Variants of a minibinder against a Pseudomonas NIPSNAP family protein

The target was a NIPSNAP family containing protein from Pseudomonas: MITCHVRYVIDPYQISAFESYSRQWIEVVTRMGGEHHGYFLPAEGANNIAYCLFSFPSLADYENYRRKAEQDPECVELITQATEQRFIVSYERSFLRPVLE

The starting binder was: DEAEADAGLSPEEKKAAKAQRKKQMPIQFKQGKRLIKALFAQGHGSELGPYTPEELAAKFKESMKNMDDFAELNSKIVRVAFGHQ

Computed backbone of the complex, before any changes:
């Protein structure tokens, strides 16, 4: 099991757009064989930091998901719209070993 | 990487896959032009090579003359955009 963690710096004036994007990407990861643990948006403290976590059985399965998503016209349109709207300012992606007990 | 995508396909299936790729090229081209512009506006243009936006757009248009050249460049553009996924 491998868990992908992403820390986002988002545009605090576009949180609704980021939330809509997040809901769609939860569906994408799920239908492509992953387990999505959720997006976590600003509530208290910083107004521009968000996180997400999702898992695959292996890094090979994660790469398979990436190739599928990159060839999927709906996923590419979703990324294109997000890129054009610029609600994600920057990100940091990490792959972690989960401890679940 | 076409060998893995075409593995075990009949001649008819290979012909159909090639026709589908050719049919999708104009759609992908319009979308890729949007991505080029957006990626440069975000400061990610250097990940696409040592090009201005105009130079890369011209290379992308020229690549449409060869289906494999187009697929390679389009895939590079798309992969940069997916960097947070």
């Amino acid at each position: 099991m491998i868990t992908c963690h992403v820390r986002y710096v988002i545009d605090p004036y576009q949180i609704s757009a980021f939330e809509s994007y997040s809901r769609q990407w939860i569906e994408v990861v799920t239908r492509m064989g992953g387990e999505h643990h959720g997006y976590f948006l600003p509530a208290e403290g910083a107004n521009n930091i968000a996180y997400c976590l999702f898992s695959f059985p292996s890094l090979a399965d994660y790469e398979n998901y990436r190739r599928k998503a990159e060839q999927d016209p709906e996923c590419v349109e979703l990324i294109t719209q997000a890129t054009e709207q610029r609600f994600i300012v920057s990100y940091e992606r990490s792959f972690l070993r989960p401890v679940l007990e | 990487d076409e060998a893995e995508a075409d593995a075990g396909l009949s001649p008819e299936e290979k012909k159909a896959a090639k026709a589908q790729r050719k049919k999708q090229m104009p759609i992908q081209f319009k979308q890729g032009k949007r991505l080029i512009k957006a990626l440069f506006a975000q400061g990610h243009g250097s990940e696409l090579g040592p090009y201005t936006p105009e130079e890369l757009a011209a290379k992308f248009k020229e690549s449409m003359k060869n289906m494999d050249d187009f697929a390679e460049l389009n895939s590079k553009i798309v992969r940069v955009a997916f960097g947070h996924q």

Every structure and outcome here reflects a model's prediction of the interface, and none was measured at the bench.

1. The first mutant combined p.Leu35Ser, p.Phe82Lys and p.Gln85Met. Binder Leu35 had rested on target Thr80, Phe82 had sat among target Trp25, Val76 and Ile79, and Gln85 had hydrogen-bonded to target Tyr21, Trp25 and Tyr65. The set was predicted to be very harmful. The binder could no longer be placed reliably, perhaps because nonpolar packing was lost, but no single change could be blamed.

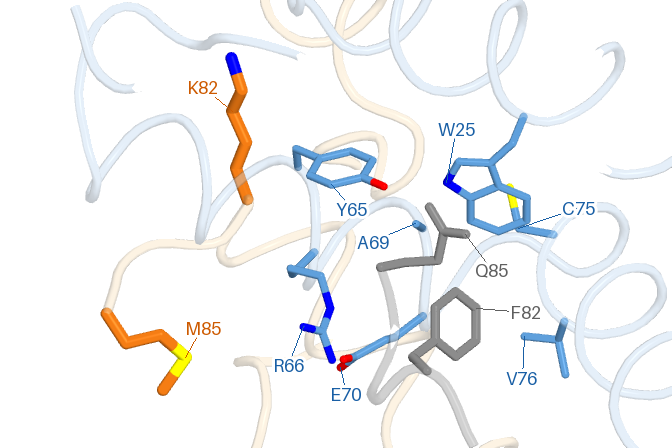
Changes p.Gln85Met and p.Phe82Lys overlaid on the parent's pose near target Trp25 and Tyr65, with old side chains gray, new ones orange and target residues blue. The close-ups each come from a single predicted structure, whose polar contacts are dashed; the text follows the consensus of the predictions, so the two can differ.

2. The change p.Phe82Arg alone replaced the helix 5 ring lying against target Trp25, Ala69, Glu70, Cys75, Val76 and Ile79. It was computed to be strongly favorable, and this mutant became the parent. Arg82 lay against target Ile79 and, despite the like charge, Arg66. On helix 2, binder Gln24 and Ile27 gained target Pro73, and binder Gln28 bonded to the target's Gln71 backbone. The local contacts hardly explained the gain, so the binder may have settled better as a whole.

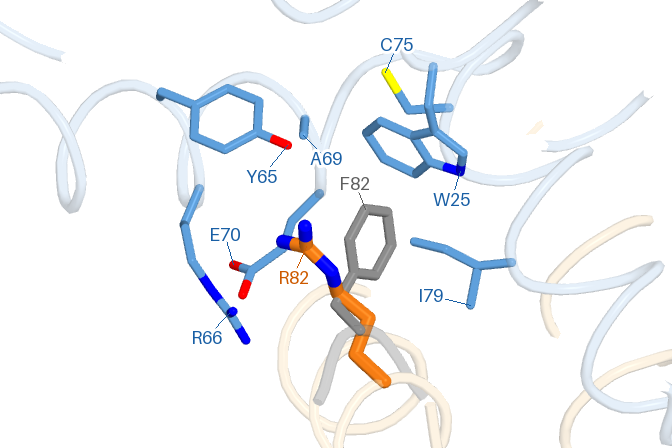
The p.Phe82Arg change among target Trp25, Arg66 and Ile79.

3. Next came p.Asp1Glu, p.Gln24Arg and p.Val78Ser. Binder Asp1 had grazed target Arg67, Gln24 had touched target Pro73, and Val78 had leaned on target Glu70 and Val76. Together they were computed to be strongly unfavorable. Arg24 and Ser78 both found hydrogen bonds to the target backbone, but serine gave up Val76, a nonpolar contact that may have been worth more.

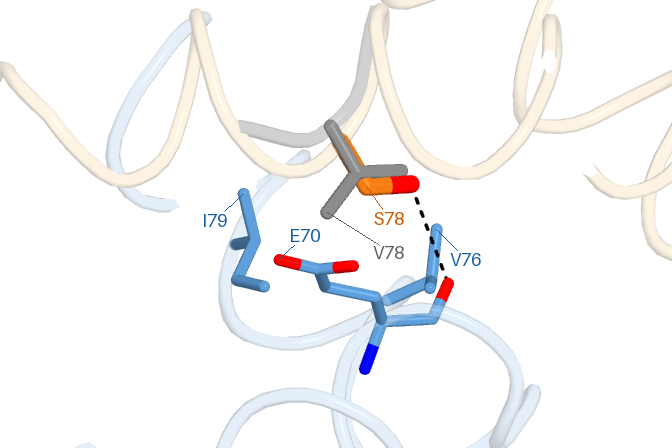
The p.Val78Ser change beside target Glu70, Val76 and Ile79.

4. In helix 5, p.Ala71Gln lengthened a residue that only brushed target Gln71. It was predicted to be harmless but no help, and the parent was kept. The new glutamine made equally little contact, suggesting a position on the rim of the interface.

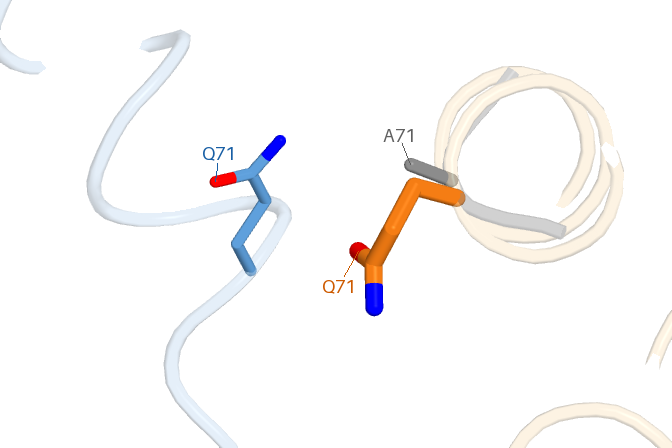
The binder's p.Ala71Gln change opposite target Gln71.

5. With p.Gln31Asn, a helix 2 side chain that hydrogen-bonded to target Glu77 and the Pro73 backbone was shortened by one carbon. This was predicted to be very harmful. Asn31 retained only its contact with target Val76, so the same amide apparently needed glutamine's length to reach its partners.

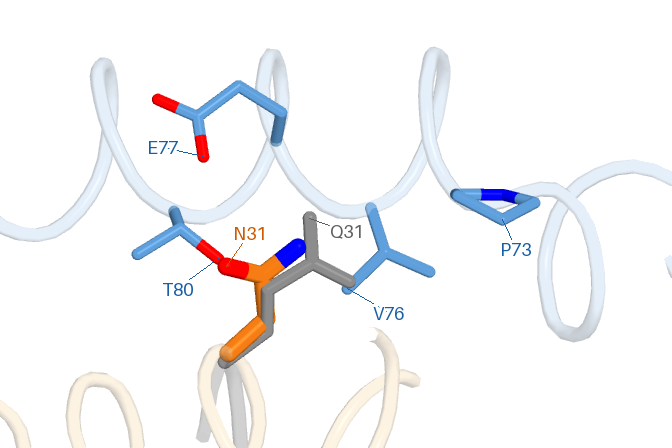
The p.Gln31Asn change near target Pro73, Val76 and Glu77.

6. The change p.Arg34Met replaced a helix 2 arginine that lay over target Thr80 and formed salt bridges with target Glu77 and Glu84. The swap was computed to be highly unfavorable. Met34 kept only Thr80, and binder Gln31 also lost its bond to Glu77. This acidic patch probably called for a positive charge.

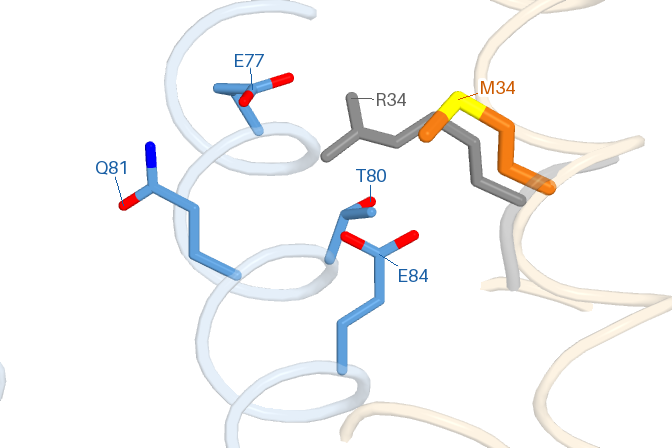
The p.Arg34Met change facing target Glu77, Thr80 and Glu84.

7. This mutant carried p.Gln31Leu, p.Gln42Arg and p.His84Asn. Binder Gln31 had bonded to target Pro73 and Glu77, Gln42 had bonded to the target's Thr83 backbone, and His84 had skimmed target Ile88 and Tyr91. The combination was predicted to be severely harmful. Leu31 and Arg42 stayed in contact without those hydrogen bonds, and Arg42 brought its charge near target Arg86. Either effect could have contributed.

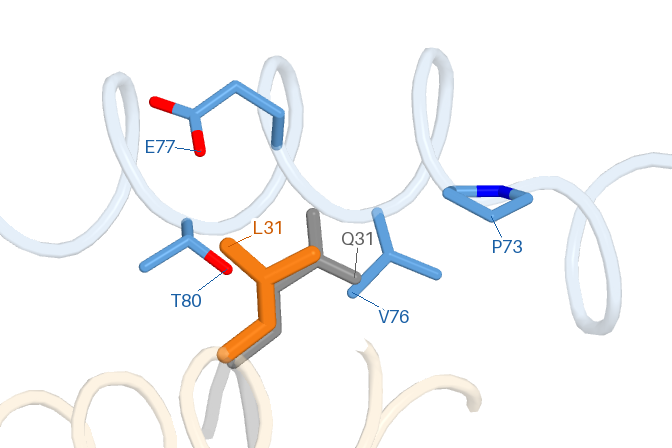
The p.Gln31Leu change against target Pro73, Val76 and Glu77.

8. The changes p.Asp1Trp, p.Gln24Asn and p.Gln28Leu came together. Binder Asp1 had scarcely reached target Arg67, Gln24 had rested on target Pro73, and Gln28 had bonded to the target's Gln71 backbone. They were predicted to be helpful, and the mutant became the new parent. Trp1 met target Gln71, Asn24 kept Pro73, and Leu28 spread across target Gln71, Pro73 and Val76. Leucine plausibly suited that largely nonpolar patch, though its share was never isolated.

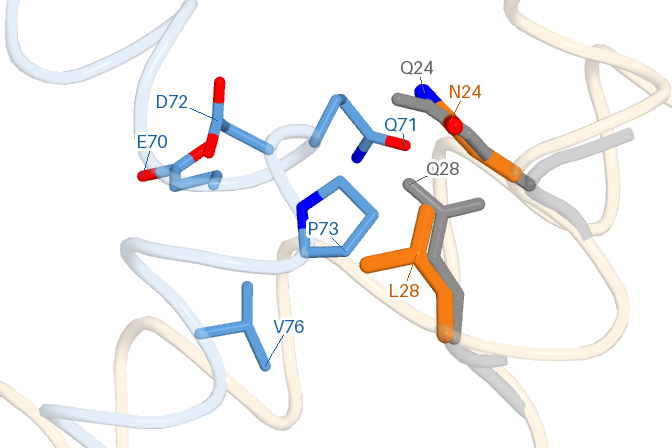
Changes p.Gln28Leu and p.Gln24Asn around target Gln71, Pro73 and Val76.

9. Another mutant joined p.Gln31Leu, p.Arg82Phe and p.Gln85Tyr. In the parent, binder Gln31 hydrogen-bonded to target Pro73 and Glu77, Arg82 to target Tyr65, and Gln85 to target Tyr21, Thr83 and the Ile79 backbone. The result was computed to be unfavorable. Each replacement still touched the target, with Phe82 reaching its Trp25, but those bonds were gone. Nonpolar packing seemingly did not make up for them.

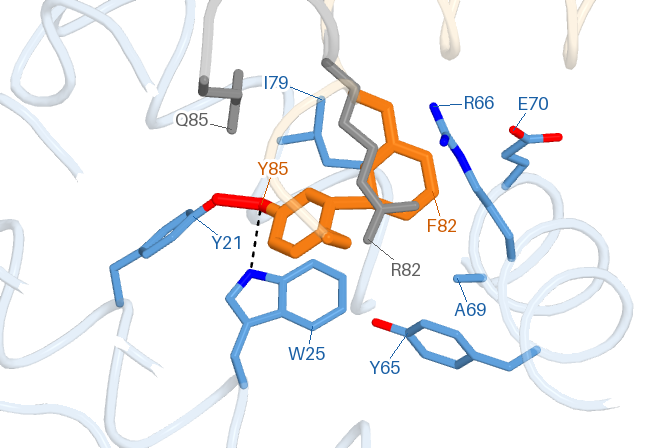
Changes p.Gln85Tyr and p.Arg82Phe near target Tyr21, Trp25 and Tyr65, with the parent overlaid on the mutant's pose.

10. Near the end of helix 5, p.Gly83Asp added a side chain where the binder's backbone bonded to target Tyr91. The effect was computed to be neutral, and the change was not kept. That bond survived, presumably because it needed no particular side chain, while binder Arg82 traded target Tyr65 for a salt bridge with target Glu70.

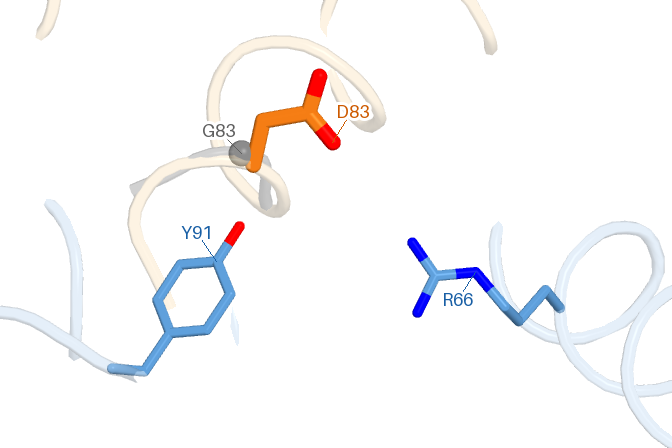
The p.Gly83Asp change beside target Arg66 and Tyr91.

11. The change p.Ala81Gln enlarged a helix 5 residue lying just within reach of target Ile79 and Thr83. It was predicted to be harmful. Gln81 settled against Thr83, but binder Arg82 lost its hold on target Tyr65 and Ile79, so the extra bulk may have displaced its neighbor.

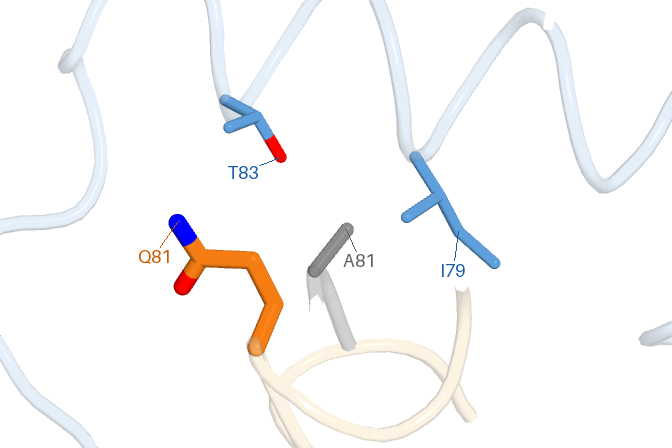
The p.Ala81Gln change next to target Ile79 and Thr83.

12. Here p.Leu35Ser, p.Gln42Arg and p.Val78Met were combined. Binder Leu35 had covered target Thr80 and Thr83, Gln42 had bonded to the target's Thr83 backbone, and Val78 had contacted target Glu70, Val76 and Ile79. The trio was computed to be unfavorable. Met78 preserved valine's contacts, Ser35 swapped packing for a hydrogen bond to Thr80, and Arg42 kept the backbone bond while sitting near target Arg86. Lost packing or charge repulsion could have been responsible.

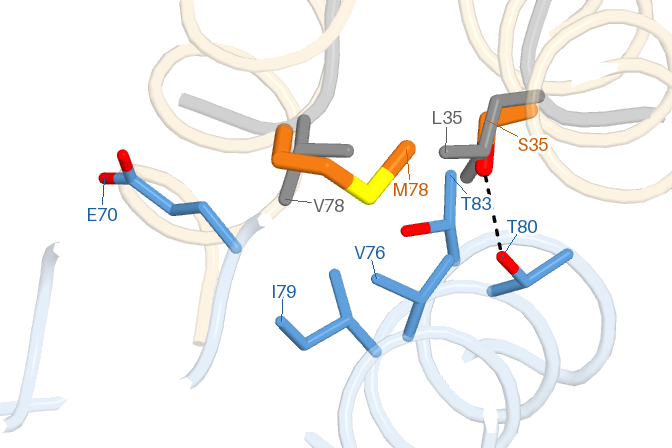
Changes p.Val78Met and p.Leu35Ser along target Val76, Ile79 and Thr80.

13. At the binder's N terminus, p.Trp1Ser removed a ring resting on target Gln71. This was predicted to be harmless, with no gain, so the parent stood. Ser1 only grazed target Arg67, and binder Glu4 lost its salt bridge to that residue. These terminal contacts probably counted for little.

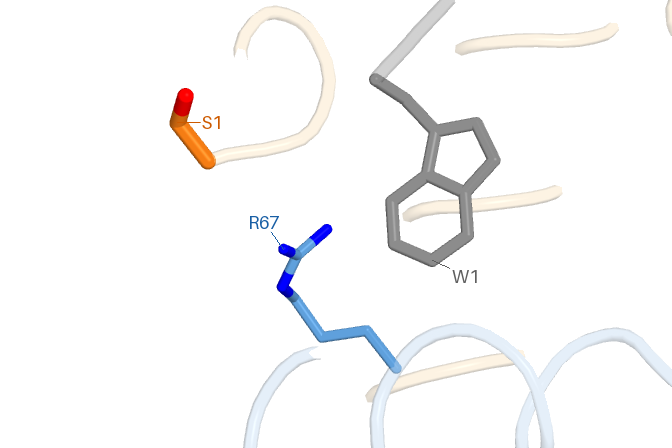
The p.Trp1Ser change near target Arg67, with the parent overlaid on the mutant's pose.

14. The same p.Trp1Ser was then joined by p.Asn24Asp and p.Gly83Asn, at positions that had touched target Gln71, Pro73 and Tyr91, respectively. The mutant was computed to be no more or less favorable and was not carried forward. Ser1 had no stable partner, but Asp24 still met Pro73 and the Asn83 backbone still bonded to Tyr91, suggesting tolerant positions.

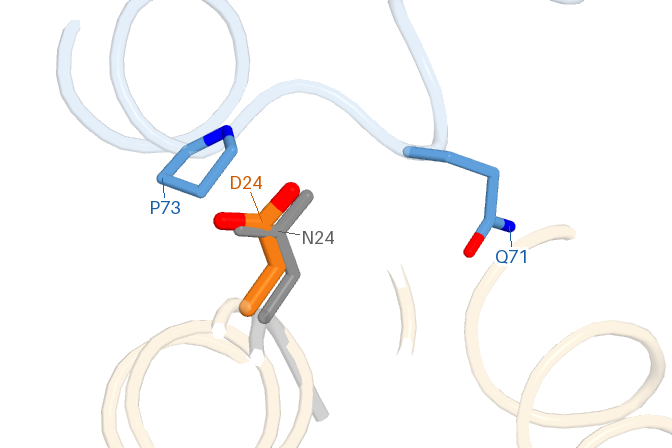
The p.Asn24Asp change beside target Gln71 and Pro73.

15. The changes p.Leu39Thr, p.Arg82Gln and p.Gln85Trp followed. Binder Leu39 had leaned on target Thr83, Arg82 had bonded to target Tyr65, and Gln85 to target Tyr21, Ile79 and Thr83. As a group they were predicted to be harmful. Thr39 fell out of steady contact, Gln82 bonded to target Arg66 instead, and Trp85 retained the bond to Thr83 but not the others. Any of these losses might have mattered.

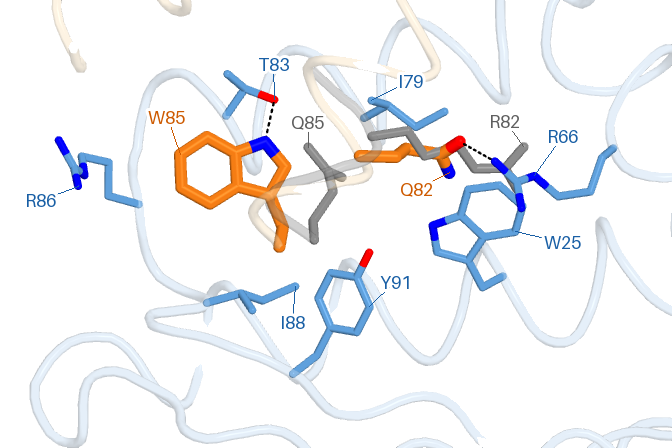
Changes p.Gln85Trp and p.Arg82Gln among target Arg66, Ile79, Thr83 and Ile88.

16. This mutant brought together p.Asn24Ile, p.Arg34His and p.Ala71Phe. Binder Asn24 had touched target Pro73, Arg34 had paired with target Glu77 and Glu84, and the Ala71 backbone had bonded to target Gln71. The set was computed to be strongly unfavorable. Ile24 and Phe71 lay against the same partners, but His34 offered only a hydrogen bond to Glu84. As with methionine there, the missing salt bridges were a likely cause, although the other changes may have contributed.

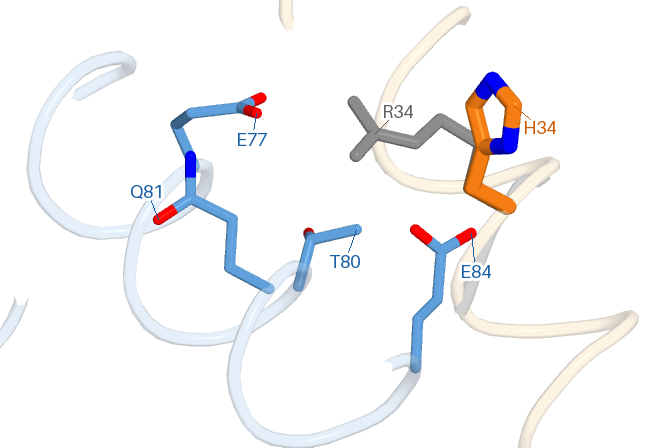
The p.Arg34His change facing target Glu77, Thr80 and Glu84.

The best design overall was mutant 8, which carried p.Asp1Trp, p.Gln24Asn, p.Gln28Leu and p.Phe82Arg. Its interface was confidently modelled and was computed to be far more favorable than the starting one. Its sequence was: WEAEADAGLSPEEKKAAKAQRKKNMPILFKQGKRLIKALFAQGHGSELGPYTPEELAAKFKESMKNMDDFAELNSKIVRVARGHQ

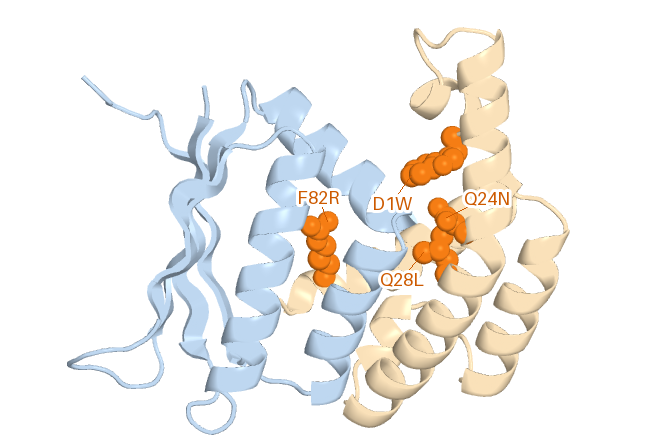
The whole final complex, with the target pale blue, the binder pale orange and side chains that differ from the start as orange spheres.

The predictions favored a binder that laid helices 2 and 5 along the target's surface from Tyr65 to Glu84. Single changes gave the clearest preferences: arginine at binder position 34 for target Glu77 and Glu84, glutamine's reach at 31, arginine over phenylalanine at 82, and alanine over glutamine at 81. Combined changes pointed, less certainly, to nonpolar side chains at binder positions 28, 35, 39 and 78 and hydrogen-bonding glutamines at 42 and 85. Binder positions 1, 24, 71 and 83 accepted some polar replacements. The predictions argued against trading polar anchors for nonpolar bulk, shrinking packed side chains to serine and, tentatively, placing a positive charge beside target Arg86.